# Fitting a helical minibinder to ribosomal protein uL10

How do you grip a surface that is greasy in long stretches, yet interrupted by charges and exposed backbone? The nonpolar patches need covering, and any polar group buried along the way needs a partner to replace its water. That is the problem posed by our target, large ribosomal subunit protein uL10 from Clostridiales Family XVII. Incertae Sedis.

Here is the target: MATAEKAQVIEETRQALESSQAAVLADYRGLTVQQMAQLRTQLAKGGVTLKVIKNTLIKRAADEAGISGLEPYLNGPTAVAFSPDDPVVAAKLLFQAARELRKIEIKAGVLGKSAIGPDGVKELADLPSREVLLGKVVGTLNAPIQQFVWVLNAPLGNLARALDQIRQKREAEG

And here is our starting binder, 76 residues long: SREAEQMRRIGAHLRQLLRDLRANQAKFLQTVAAIEASGKSEDMQARDKLIALIAYKGETDNLNAAFVKRVEAVLQ

Every structure and binding outcome here is a computer prediction, with nothing measured. Each step makes substitutions in the current lead, meaning the best design so far.

## Step 1: Asp43 and Ile54

We begin in the binder's second helix, with phenylalanine in place of Asp43 and methionine in place of Ile54. Asp43 forms a salt bridge with target Arg130, while Ile54 nestles among target residues including Leu111, Ile116 and Leu124.

The variant ranks far worse, and we keep the starting design. No reliable structure emerges, so the cause could be the lost charge pair, a poorer fit by flexible methionine, or both.

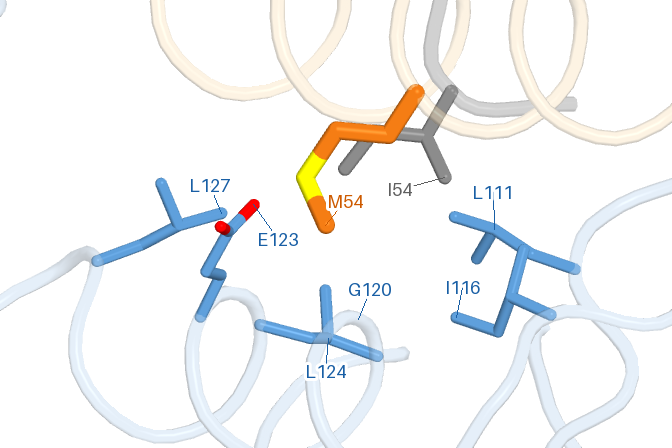
Methionine in place of Ile54 near target Leu111, Ile116 and Leu124, with the old side chain gray, the new one orange and target residues blue. The close-ups each come from a single predicted structure, whose polar contacts are dashed; only those that persist from model to model count as bonds in the text.

## Step 2: Asp43 and Asn62

Now take methionine in place of Asp43, again removing target Arg130's partner, and tryptophan in place of Asn62. That asparagine hydrogen-bonds to the backbone of target Ser68 and Ala115.

Predicted affinity falls. The binder's placement is uncertain, but both substitutions trade a small polar group for a greasier one that probably cannot make the same bonds.

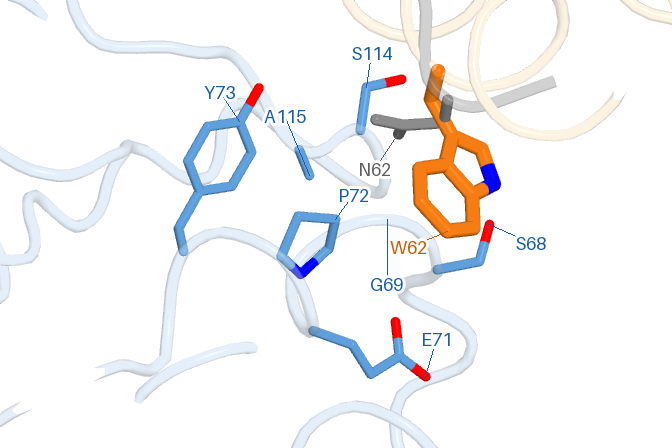
Tryptophan in place of Asn62, beside target Ser68, Gly69 and Ala115.

## Step 3: Asp43 and Glu59

Next come lysine in place of Asp43, opposite target Arg130, and phenylalanine in place of Glu59, which hydrogen-bonds to target Ser68 and Ser114.

This pair ranks worse and gives no dependable pose. Lysine may repel the arginine, and phenylalanine has no side-chain hydrogen bonds to offer the serines.

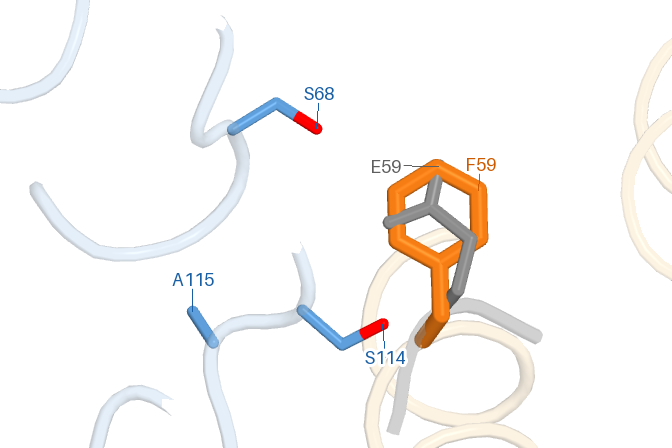
Phenylalanine in place of Glu59, with target Ser68, Ser114 and Ala115.

## Step 4: Leu29 and Val68

Here we have methionine in place of Leu29, in the first helix, and isoleucine in place of Val68, in the second. Leu29 has no consistent partner on the target, and Val68 only grazes target Ala162 and Gln165.

The modelled interaction gets much stronger, and this becomes the current lead. Met29 reaches target Leu152, and Ile68 lies against target Gln165 and Lys169. The whole binder also shifts: its Phe28 and Lys49 meet target Phe148, and its Leu53 meets target Gln147, while its Asn64 leaves target Asn158. A little extra nonpolar reach may let it settle more fully, though we cannot credit either substitution alone.

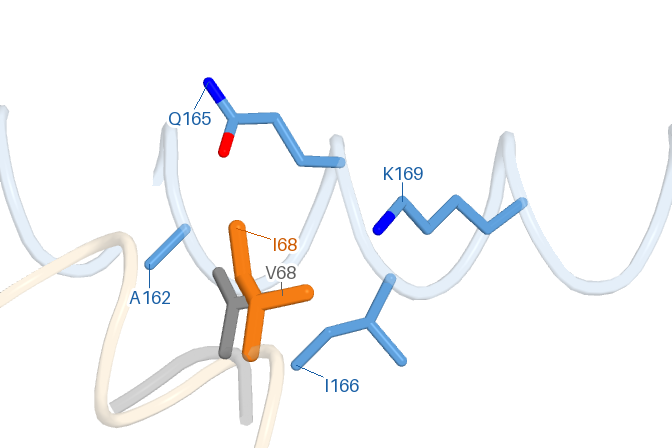
Isoleucine in place of Val68, near target Gln165, Ile166 and Lys169.

## Step 5: Gln25 and Thr60

On that lead, we put arginine in place of Gln25 and alanine in place of Thr60. Gln25, in the first helix, hydrogen-bonds to the target's Leu152 backbone and touches its Pro155. Thr60 rests on target Asn158.

The pair is predicted to be tolerated, without gain, so the lead stays. Arg25 just brushes target Asn153, Ala60 makes no lasting contact, and binder Leu53 loses target Gln147. The contacts do not explain why these losses cost so little.

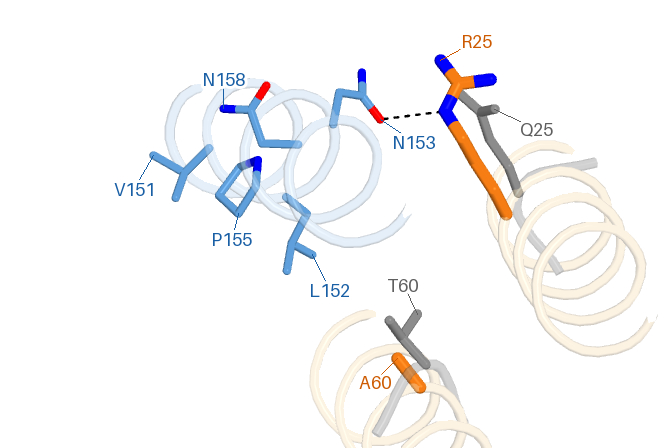
Arginine in place of Gln25 and alanine in place of Thr60, with target Leu152, Asn153, Pro155 and Asn158.

## Step 6: Leu21 and Asn62

What about arginine in place of Leu21, with methionine in place of Asn62? Leu21 leans on target Asn158, while Asn62 touches target Gly69 and bonds to the backbone of target Ala115.

Predicted affinity falls sharply, leaving no trustworthy structure. Methionine's side chain cannot replace that hydrogen bond, and arginine may bring charge where it is hard to solvate.

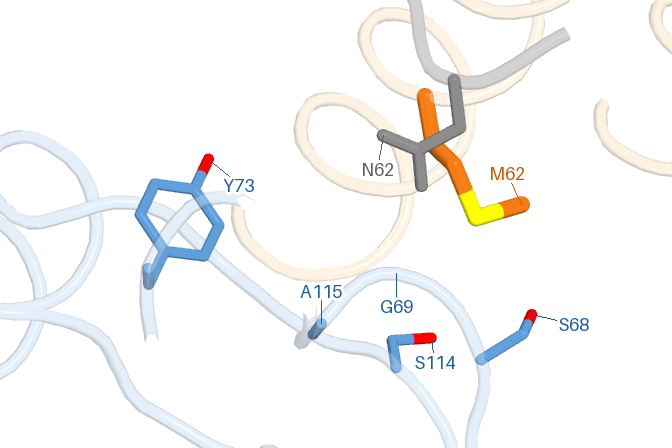
Methionine in place of Asn62, near target Ser68, Gly69 and Ala115.

## Step 7: Met29 and Arg47

This step restores leucine in place of Met29, which touches target Leu152, and puts tyrosine in place of Arg47. That second-helix arginine forms a salt bridge with target Asp86, hydrogen-bonds to the target's Pro128 backbone, and lies along its Ser129, Arg130 and Leu133.

The result ranks far worse and cannot be placed with confidence. Losing arginine's polar network is a plausible cause, but we have also undone part of step 4.

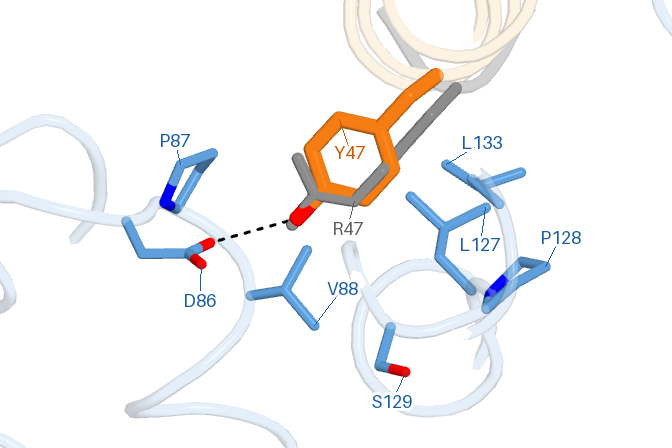
Tyrosine in place of Arg47, among target Asp86, Pro128, Ser129 and Leu133.

## Step 8: Arg47 and Ile51

Consider lysine in place of Arg47, the partner of target Asp86, and glycine in place of Ile51, which covers target Leu111 and Leu127.

Together they are predicted to be severely damaging, and the binding geometry is unresolved. Lysine keeps the charge but lacks arginine's broad hydrogen-bonding head. Glycine removes the nonpolar side chain and tends to loosen helices. Either could be responsible.

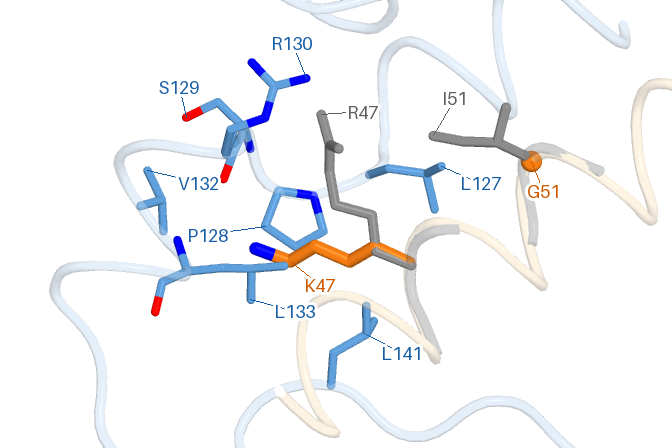
Lysine in place of Arg47 and glycine in place of Ile51, laid onto the lead's pose near target Leu127, Pro128 and Leu133.

## Step 9: Leu14 and Gly58

Now we try histidine in place of Leu14 and aspartate in place of Gly58. Leu14, in the first helix, meets target Leu159. Gly58, in the second, lies just within reach of target Ala115 and Ile116.

This variant is predicted to bind far more weakly, with no convincing pose. Histidine may be too polar for its neighbor, and aspartate may force a charge into a narrow gap.

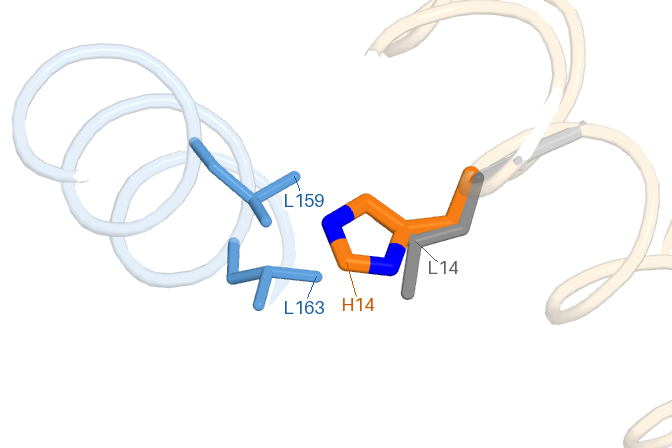
Histidine in place of Leu14, laid onto the lead's pose beside target Leu159 and Leu163.

## Step 10: Ile51 and Phe67

Next is valine in place of Ile51, on target Leu111 and Leu127, and leucine in place of Phe67, on target Ala162, Leu163 and Ile166.

Predicted affinity is essentially unchanged, and we keep the lead. Val51 touches target Pro87, Leu111 and Leu124, Leu67 retains target Ile166, and binder Leu14 loses target Leu159. Apparently these positions can accept somewhat smaller side chains that remain nonpolar.

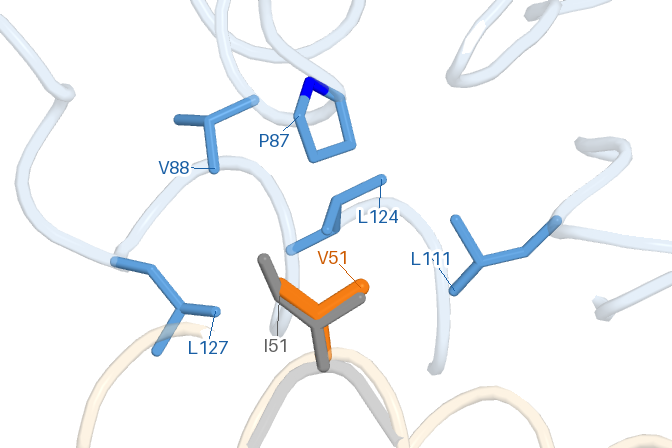
Valine in place of Ile51, among target Pro87, Leu111, Leu124 and Leu127.

## Step 11: Leu18 and Ala55

Take isoleucine in place of Leu18, which has no regular target contact, and asparagine in place of Ala55, which sits against target Leu111.

The modelled interaction gets much weaker, and there is no firm structure to inspect. Asparagine may be too large and polar for that spot, or branching near the backbone at position 18 may disturb the binder's own packing.

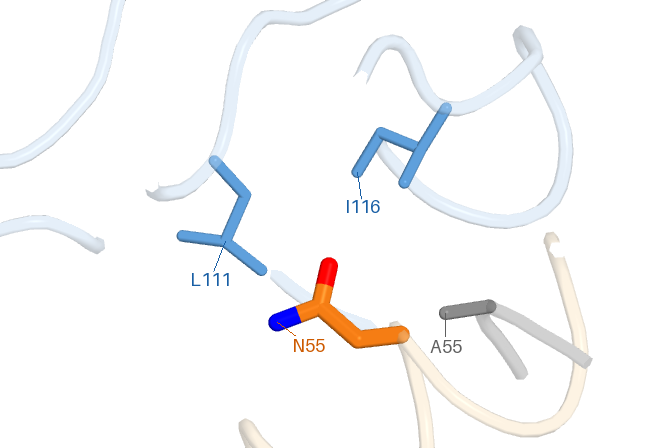
Asparagine in place of Ala55, facing target Leu111 and Ile116.

## Step 12: Leu50 and Asn64

Along the second helix, we put glutamine in place of Leu50 and isoleucine in place of Asn64. Leu50 contacts target Leu127, Leu141 and Ala143, while Asn64 only skims target Asn158 and Ala162.

The pair is predicted to be advantageous, and both substitutions enter the current lead. Ile64 now sits against target Asn158 and Ala162, Gln50 keeps only target Leu127, and binder Leu17 gains target Leu159. Better packing at 64 may outweigh what is lost at 50, but neither substitution is tested alone.

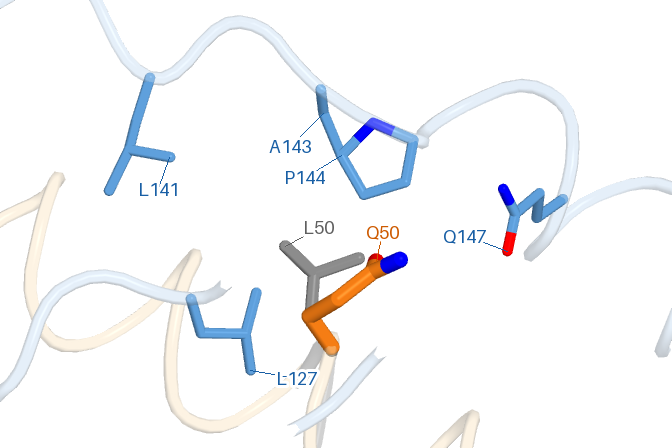
Glutamine in place of Leu50, near target Leu127, Leu141 and Ala143.

## Step 13: Asp43 and Thr60

Here come glutamate in place of Asp43 and serine in place of Thr60. In this lead, Asp43 touches target Val138 and hydrogen-bonds to the backbone of target Gly139. Thr60 still rests on target Asn158.

The variant ranks about the same, and the lead stands. Glu43 reproduces aspartate's contacts, presumably because it keeps the carboxylate. Ser60 hardly reaches its partner, while binder Tyr56 picks up target Ala154.

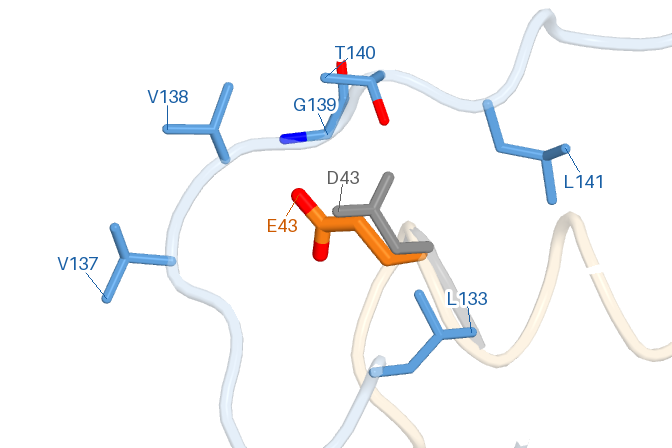
Glutamate in place of Asp43, beside target Val138, Gly139 and Thr140.

## Step 14: Leu17 and Lys49

Now consider isoleucine in place of Leu17, which meets target Leu159, and glutamine in place of Lys49, which lies against target Phe148.

Predicted affinity falls steeply. The binder moves, bringing Ile17 onto target Phe148 and leaving Gln49 in faint contact with target Leu133. Binder Leu14 and Leu18 find new partners, but Leu21 loses target Asn158, and Gln25 loses target Pro155 and its bond to the target's Leu152 backbone. The new contacts seem a poor exchange for the old arrangement.

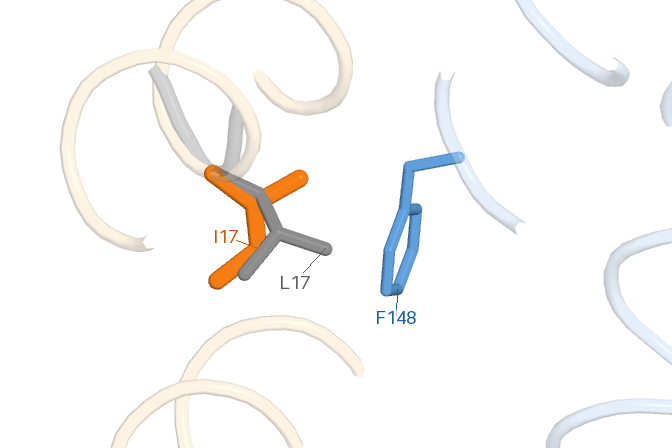
Isoleucine in place of Leu17 near target Phe148, with the old binder laid onto the new pose.

## Step 15: Gln25 and Gly58

We return to arginine in place of Gln25, this time with alanine in place of Gly58. Gln25 bonds to the backbone of target Val151 and Leu152 and touches target Pro155. Gly58 lightly meets target Ala115 and Ile116.

This design ranks far worse. Arg25 stays against the same residues and keeps the bond to target Leu152. Ala58 presses on target Ile116, and binder Lys57 gains target Trp150. However, binder Glu59 loses its packing against target Ser114, and Asn62 its bond to target Ser68. Since Arg25 appears in the tolerated pair of step 5, we might suspect the added methyl group of wedging this region apart, although that comparison involves a different lead.

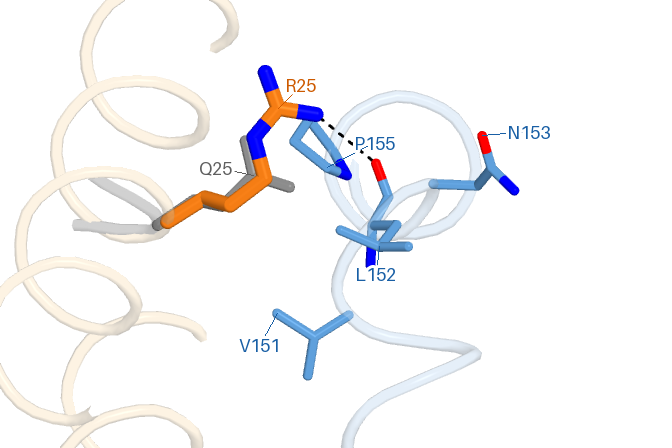
Arginine in place of Gln25, with target Val151, Leu152 and Pro155.

## Step 16: Leu17 and Leu21

In the first helix, we put valine in place of Leu17 and glutamine in place of Leu21. These leucines contact target Leu159 and Asn158, respectively.

The variant is predicted to bind more weakly. Val17 keeps its partner, and Gln21 moves to target Pro155. The second helix gains contacts, but binder Leu14, Gln25 and Met29 lose their packing against target Leu159, Pro155 and Leu152, respectively, suggesting that the first helix sits less snugly.

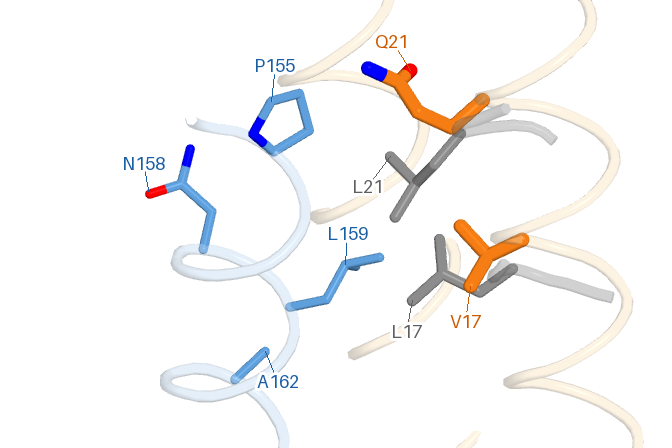
Glutamine in place of Leu21 and valine in place of Leu17, near target Pro155, Asn158 and Leu159.

## Step 17: Met29 and Asp43

Take tryptophan in place of Met29, which touches target Leu152, and tyrosine in place of Asp43, which engages the target's loop at Val138 and Gly139.

The modelled interaction gets weaker, so neither is kept. Trp29 turns to target Phe148, while Tyr43 lies on target Arg130, Leu133 and Leu134 without the backbone hydrogen bond. Binder Ala46 and Arg47 gain contacts, but Met44 loses target Arg130 and Leu133, and Leu17 loses target Leu159. Tyrosine may simply be taking over surface that its neighbor already covers.

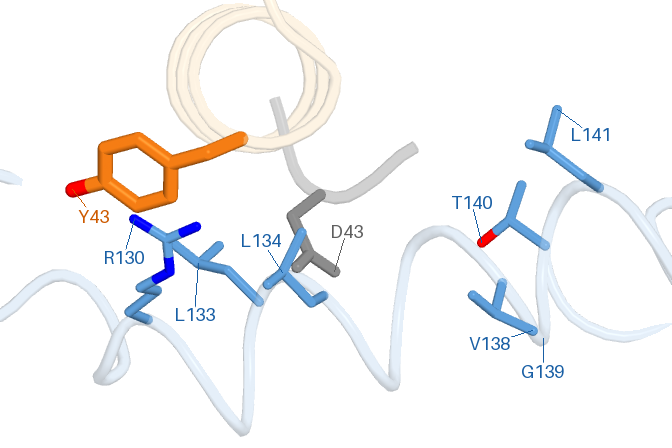
Tyrosine in place of Asp43, among target Arg130, Leu133, Leu134 and Gly139.

## What this target wants

The best design comes from step 12. It carries Met29, Gln50, Ile64 and Ile68, ranks far better than the start, and has a confidently predicted interface.

Its sequence is: SREAEQMRRIGAHLRQLLRDLRANQAKFMQTVAAIEASGKSEDMQARDKQIALIAYKGETDNLIAAFIKRVEAVLQ

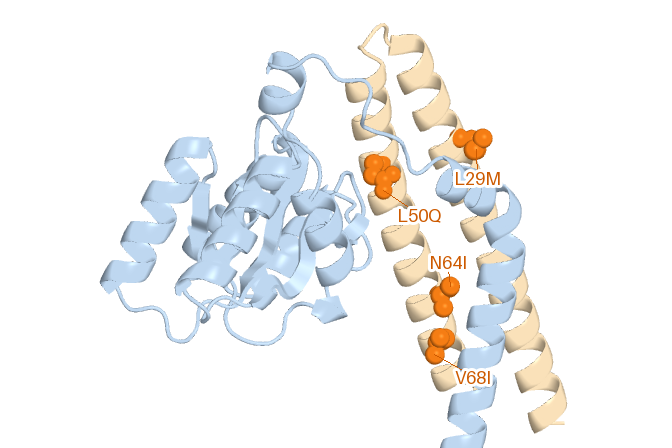
The final complex, with the target pale blue, the binder pale orange and the side chains that differ from the start as orange spheres.

So what do the predictions favor? First, nonpolar coverage. Binder Ile51, Ile54 and the small Ala55 cover the patch around target Leu111. Binder leucines 14, 17 and 21, Phe28, Met29, Ile64, Phe67 and Ile68 follow the target's helical surface from Phe148 to Ile166. Both advantageous steps place a medium-sized nonpolar side chain where there was little contact with that surface. There is some latitude, with valine tolerated at 51, leucine at 67 and glutamine at 50.

Second, the predictions favor keeping the polar anchors: arginine at binder position 47 for target Asp86, either acidic residue at 43 for the target's Gly139 backbone, and binder Glu59 and Asn62 for the region around target Ser68, Ser114 and Ala115. Glycine at 58 seems to leave room for that close approach.

They disfavor designs that give those anchors greasy side chains, reverse the charge at 43, enlarge 55 or 58, strip 51 to glycine, or make 14 or 21 polar. Because substitutions always come in pairs here, each of these preferences is an inference. The approach they support is to extend nonpolar contact modestly while preserving the polar partnerships already in place.